Designing an antibody Fv against the DNA-binding transcriptional regulator DicC

Target sequence: MKKSEVLGYFGGVVKTAAALGTSKTTVSMWGEEVPWKWALLIQAVTAGALKYELHIPTVVIPGSDHNPPSNQRGIHENQA

Starting Fv, numbered sequentially along each chain: VH: QVQLVESGPGRVKPSQTLSLTCTVSGDSISSPSDFWNWIRQPAGKELEWIGRITAFGFTQYNPSLKSRVTISVDRSKNEFSLTLNSVTAADTAVYFCGRFDLLRGEAYWGQGTLVTVSS VL: AIQMTQSPSTLSASVGDRVTITCRASQDLLFSVAWYQQKPGKAPKLLIYDASKLQSGVPTRFSGSGSGTEFTLTISSLQPDDFASYYCQQILVLTTFGRGTKVEIK

Predicted complex (target, then binder):
Amino acid sequence: MKKSEVLGYFGGVVKTAAALGTSKTTVSMWGEEVPWKWALLIQAVTAGALKYELHIPTVVIPGSDHNPPSNQRGIHENQA
Amino acid sequence: QVQLVESGPGRVKPSQTLSLTCTVSGDSISSPSDFWNWIRQPAGKELEWIGRITAFGFTQYNPSLKSRVTISVDRSKNEFSLTLNSVTAADTAVYFCGRFDLLRGEAYWGQGTLVTVSS
Amino acid sequence: AIQMTQSPSTLSASVGDRVTITCRASQDLLFSVAWYQQKPGKAPKLLIYDASKLQSGVPTRFSGSGSGTEFTLTISSLQPDDFASYYCQQILVLTTFGRGTKVEIK
């Protein structure tokens, strides 16, 4: 979840802070990515209009350096 | 301390509407980070999340119940409510209200109230 | 919707035993898991939040671990007060409870 998307949704730092019950300083201190707990709260407050995307674009599993990129779905397959 | 108390009829006839109120004391329904939840549990069975509301009226519902459920909040009375339409015997359960704080990992539950759906 | 597979469904144990309960999720939850204890006729009581953080007032024999898709609750030395049902809860996408684990006296 990118900070820029959140600020665009709420209409800037001040409105974002008010909507989340926090300070402008807290929102301003976020990096390019919103911290994960704030992202969960924002996803819930926006009813999923803003989604926290878990970072699983390519996952290196133990032993994956012996296998081609097709094994990069290993997290998905390890859910069992 | 924060206390939640469920109130409403203990018995509802099939096809009618179940209505419950959760009265909150010891704190206000005001913080955007607090979620006000309804959960139910049939006798000897699993917990089922029904839905939640924020102090500002944002609602989220369990997809399996969404067509029959409405949750509302009244900040002036410090209460939030559950409405479940078209009930059947499968809706017989203990109903809990709860305040869950996502940022702090806190959870407050009411004692629960039994609602029986029967003729 | 996120599926939570909790195991075992029932566990028989004696006072002093080490007890381990597992929850598996259908997708990555990061650390967004809580554990509850419930006794008959009572509301659930929060034990663990953020997968591993002990709630205030909970005995230190309770611990949580895991991240991603697999989470465990451990009771290091079971006490008489610990015979109860235990539930995991995910809070990442809406919320879902596991089906519970009943810990019974052997």

All structures and binding outcomes here are computed, not measured.

What does L:L92V do in CDR-L3? Predicted binding is unchanged. (H: and L: mark the binder's heavy and light chains; unprefixed residues are the target's.) The model cannot place the Fv reliably with either leucine or valine, so there are no contacts to compare. The starting design remains the current lead.

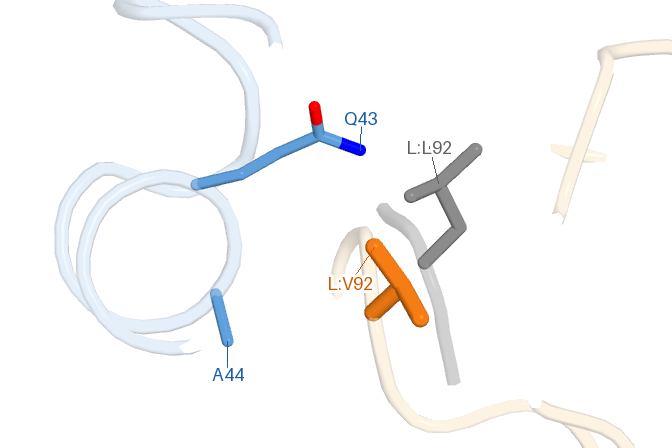
L:L92V near Q43 and A44, with the old side chain gray, the new one orange and target residues blue. Dashes in these pictures mark polar contacts in a single prediction; some don't hold up in repeat predictions, and the text doesn't count them.

How does H:S33Q fare in CDR-H1? This mutant is more likely to bind, by the model, and becomes the current lead. The Fv now has a defined position, with the glutamine hydrogen-bonding to the backbone of L20 and G21, where a helix gives way to a loop. Its longer side chain probably reaches groups that serine cannot.

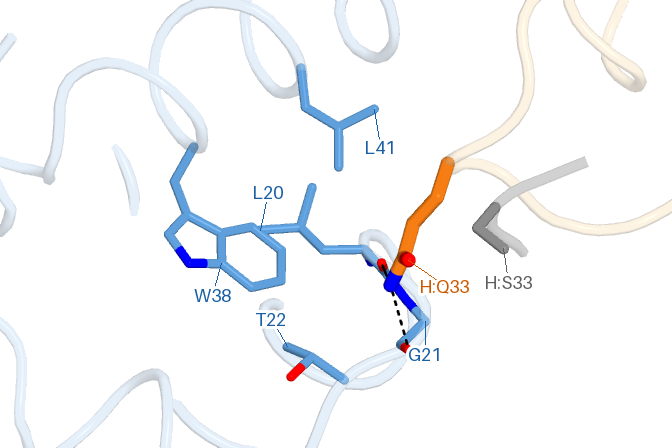
H:S33Q with L20, G21 and T22.

What about L:L92Y? It is a predicted loss and is set aside. The leucine rests against the loop residues Y52 and L54, whereas the tyrosine mutant has no dependable placement. The contacts do not show why.

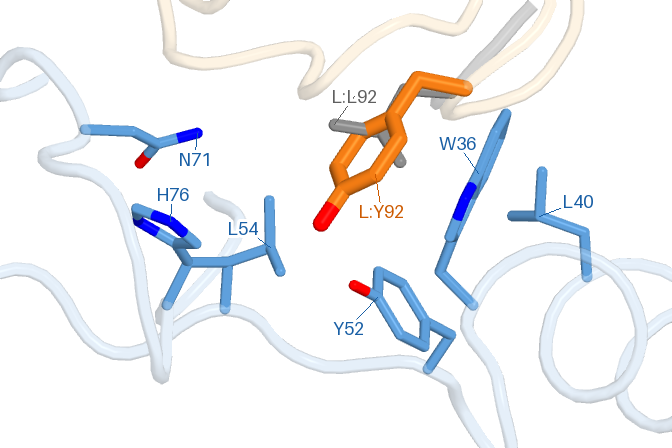
L:L92Y with L40, Y52 and L54.

What happens when H:P32Y, L:L30W and L:I91Q come together? Predicted binding is weaker, and the current lead stays. Beforehand, H:P32 lies against A19, L20 and G21, L:L30 meets W36, and L:I91 grazes L40. Afterwards the arrangement is uncertain. Added bulk or polarity at these largely nonpolar contacts may be responsible, but no one mutation can be blamed.

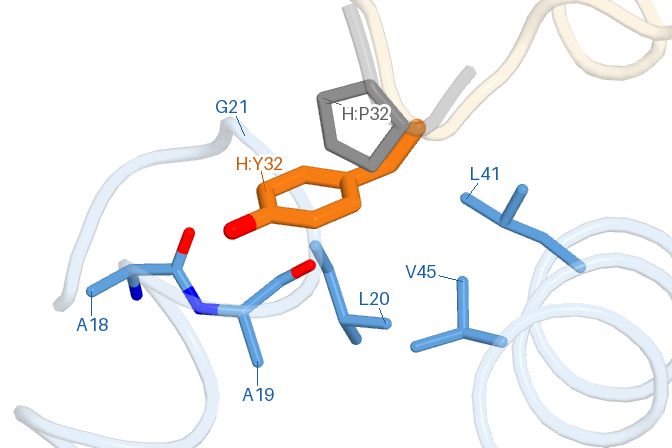
H:P32Y with A19, L20 and G21.

Does H:L102I matter in CDR-H3? It is predicted to be harmless but no improvement, and is not kept. The leucine only brushes the helical residues K37, L40 and L41. With isoleucine the Fv shifts, and the residue touches K37 and hydrogen-bonds to it through its own backbone, without a net benefit.

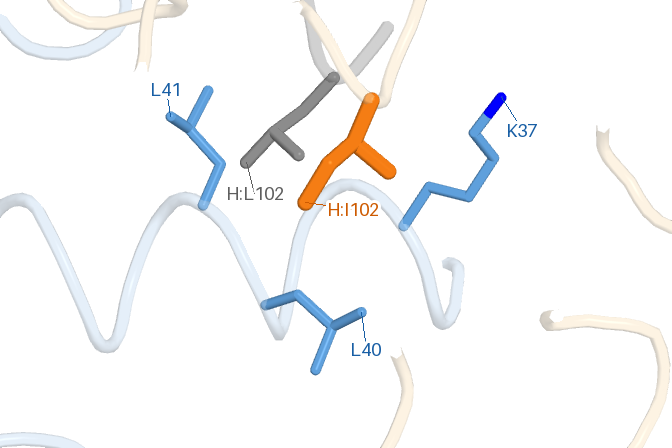
H:L102I with K37, L40 and L41.

What is the effect of L:S32D in CDR-L1? Predicted binding is reduced, so serine stays. It sits against W36, and with aspartate the model no longer settles on a binding position. A charge may be costly to bury beside that aromatic ring.

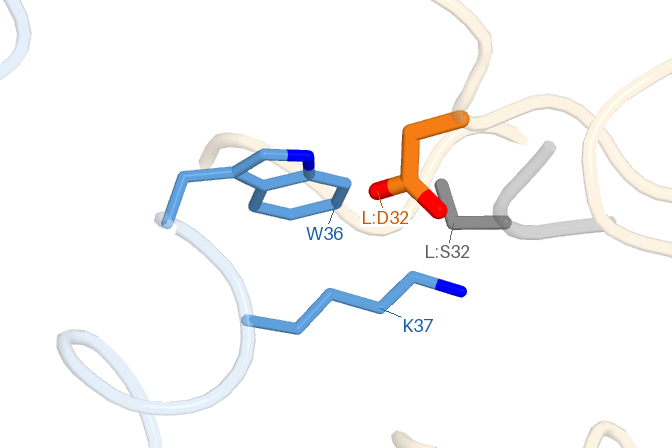
L:S32D with W36 and K37.

And L:S32A at the same position? Predicted binding is essentially unchanged, as is the current lead. The Fv moves, but alanine meets W36 just as serine does. This suggests that the hydroxyl is dispensable and a small, uncharged side chain suffices.

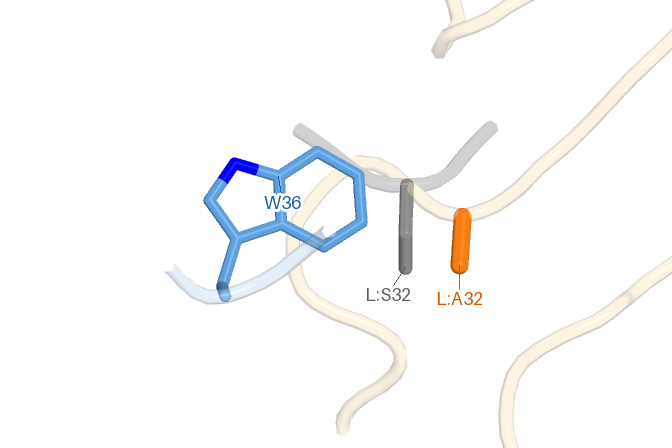
L:S32A beside W36.

How does the neighbouring L:F31L compare? It is neither a predicted gain nor a loss, and is not carried forward. Phenylalanine skims W36, while leucine makes fuller contact as the Fv shifts. An aromatic ring does not seem essential here.

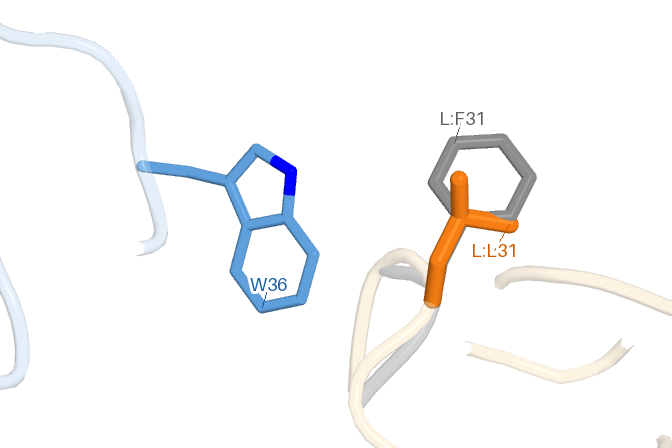
L:F31L beside W36.

What comes of H:F35L in CDR-H1? Predicted binding is much stronger, making this mutant the current lead. Phenylalanine contacts L41 and A44, and leucine keeps only A44. However, the Fv repositions, bringing H:F58 against V45 and H:Q60 against A47. Removing the ring plausibly lets CDR-H2 settle onto the end of this helix.

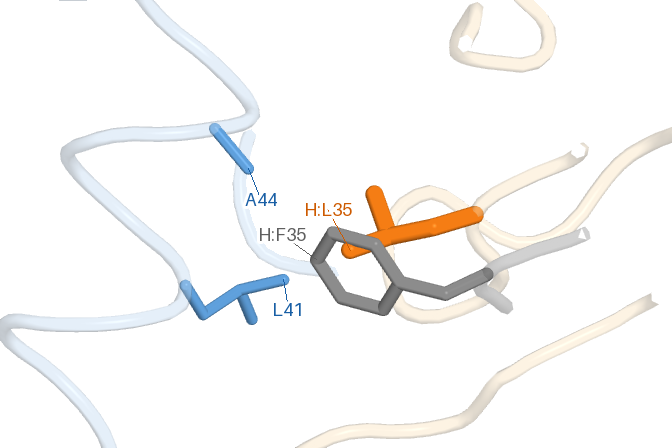
H:F35L with L41 and A44.

What if H:L35Y is combined with L:D28N and L:D50I? The result is a large predicted loss, and none is kept. In the current lead, H:L35 touches A44, L:D28 touches L54, and L:D50 in CDR-L2 lies against W36 and K37, forming a salt bridge with the lysine. The mutant cannot be placed reliably. Restoring a ring at H:35 and removing the salt-bridging charge are both plausible causes, though this mutant cannot separate them.

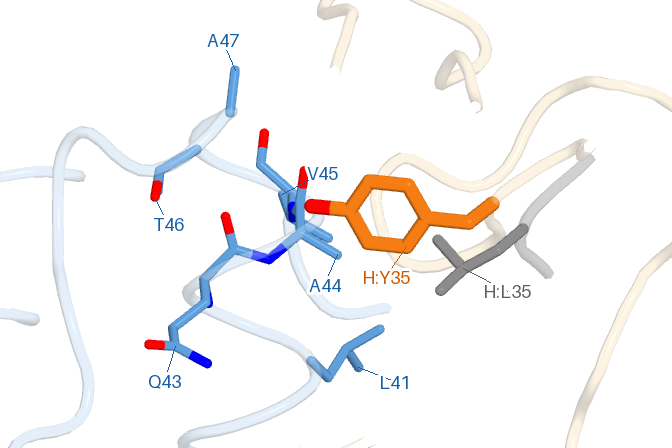
H:L35Y with L41, A44 and V45.

What does H:L102I do now that H:F35L is present? It is predicted to be helpful and joins the current lead. Isoleucine keeps leucine's contact with L40 and adds a backbone hydrogen bond to K37 as the Fv shifts. That bond also appeared earlier without a gain, so the value of this mutation seems to depend on how the rest of the Fv sits.

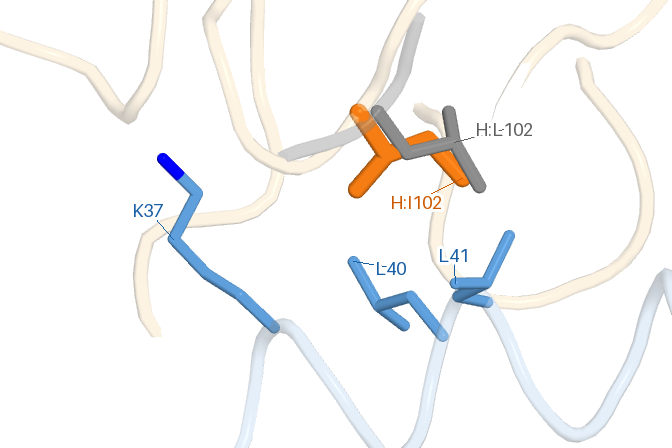
H:L102I with K37, L40 and L41.

How does H:P32I turn out? The mutant is far less likely to bind, by the model, so proline stays. Proline fits against A19, L20 and G21, whereas isoleucine keeps only L20 and reaches V45. Elsewhere, H:T54 gains V45 and H:F58 loses A47. Proline's compact ring may suit the end of this helix, or hold CDR-H1 in shape.

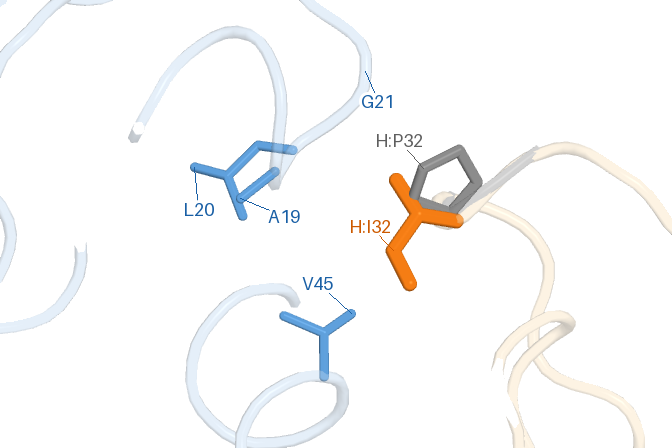
H:P32I with A19, L20, G21 and V45.

How does L:L92Y behave in the current lead? This time it is predicted to be harmless, though it is not adopted. Both residues contact Y52 and L54 and make a backbone hydrogen bond to Q43. Tyrosine adds hydrogen bonds to the backbone of Y52 and L54, and H:T54 gains V45. Meanwhile H:F58 loses A47 and L:I91 loses L40, which may cancel the benefit.

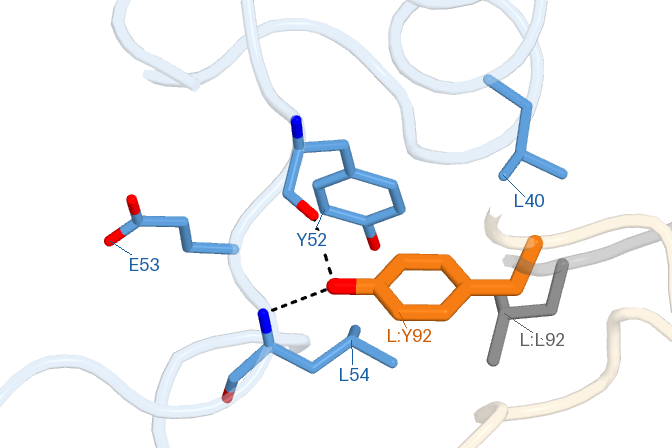
L:L92Y with Y52, E53 and L54.

What if L:L92Y is joined by H:F58R and H:Q60S in CDR-H2? Predicted binding is improved, and all three enter the current lead. Where phenylalanine touched A47, arginine lies along T46 and hydrogen-bonds to Y9 and the T46 backbone. Serine only grazes A44 and A47, after glutamine's fuller contact with A47. Tyrosine repeats its bonds to the Y52 and L54 backbone. H:R52 gains A44 and H:T54 gains V45, while L:I91 loses L40. Since L:L92Y alone was neutral, the heavy-chain pair probably matters, but its members are not tested separately.

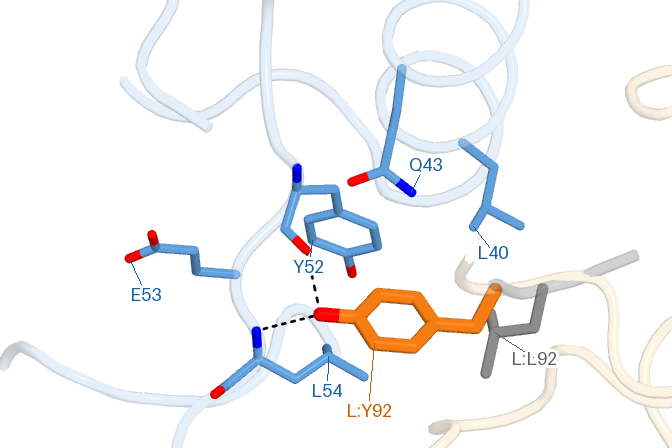
L:L92Y with Q43, Y52 and L54.

What follows from H:Q33A, L:L29I and L:D50G together? Predicted binding is sharply reduced, and the mutant is dropped. Alanine still touches L41 but lacks glutamine's bonds to L20 and G21. Glycine gives up K37, salt bridge included, and only skims W36. At L:29, either side chain just brushes L54. H:I102 and H:L103 also lose their backbone bonds to K37. New contacts with L41 and L40 do not compensate. The lost polar interactions are the likely cause, though their shares are unknown.

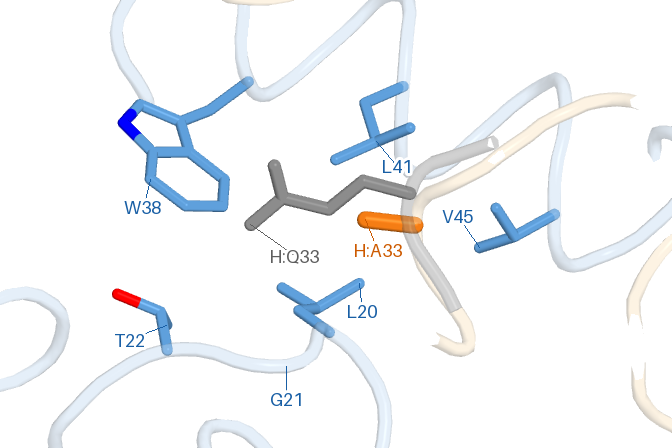
H:Q33A with L20, G21 and L41.

What does H:L35M change? It is predicted to be harmful, so leucine is retained. Methionine still meets A44, and H:I102 gains L41, but H:Q33 loses L41, H:R52 loses A44 and H:T54 loses V45. The longer, unbranched side chain may seat the neighbouring loops less well.

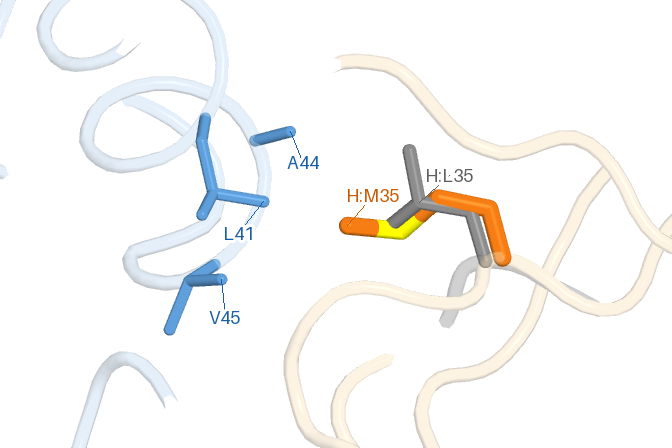
H:L35M with L41, A44 and V45.

The best design overall carries H:S33Q, H:F35L, H:F58R, H:Q60S, H:L102I and L:L92Y. Its interface is confidently modelled, and its predicted binding is much stronger than that of the starting Fv.

Final sequence: VH: QVQLVESGPGRVKPSQTLSLTCTVSGDSISSPQDLWNWIRQPAGKELEWIGRITAFGRTSYNPSLKSRVTISVDRSKNEFSLTLNSVTAADTAVYFCGRFDILRGEAYWGQGTLVTVSS VL: AIQMTQSPSTLSASVGDRVTITCRASQDLLFSVAWYQQKPGKAPKLLIYDASKLQSGVPTRFSGSGSGTEFTLTISSLQPDDFASYYCQQIYVLTTFGRGTKVEIK

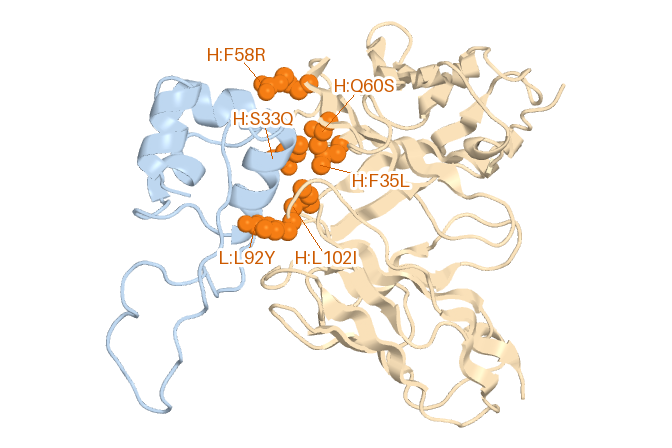
The final complex, with the target pale blue, the binder pale orange and mutated side chains as orange spheres.

So what does DicC want from a binder? The predictions favor nonpolar contact along the helical stretch from W36 to T46, with polar anchors around it. Leucine at H:35, facing A44, does better than phenylalanine or methionine. At the end of the A19 and L20 helix, they favor proline at H:32 and a long hydrogen-bonding side chain, glutamine, at H:33.

K37 is met by the L:D50 carboxylate and the backbone of H:I102 and H:L103, with isoleucine helping only in the design carrying H:F35L. W36 is covered by the hydrophobic L:L30 and L:F31, and nearby L:32 is best kept small and uncharged. At the edges, H:R58 bonds to Y9 and T46, L:Y92 bonds to the Y52 and L54 backbone, and L:D28 pairs with R73, though none is shown to help alone.

The predictions argue against aspartate at L:32, replacing H:P32, a ring or methionine at H:35, and removing the H:Q33 and L:D50 anchors together. They also favor retesting a mutation once the Fv has moved, because its effect can change.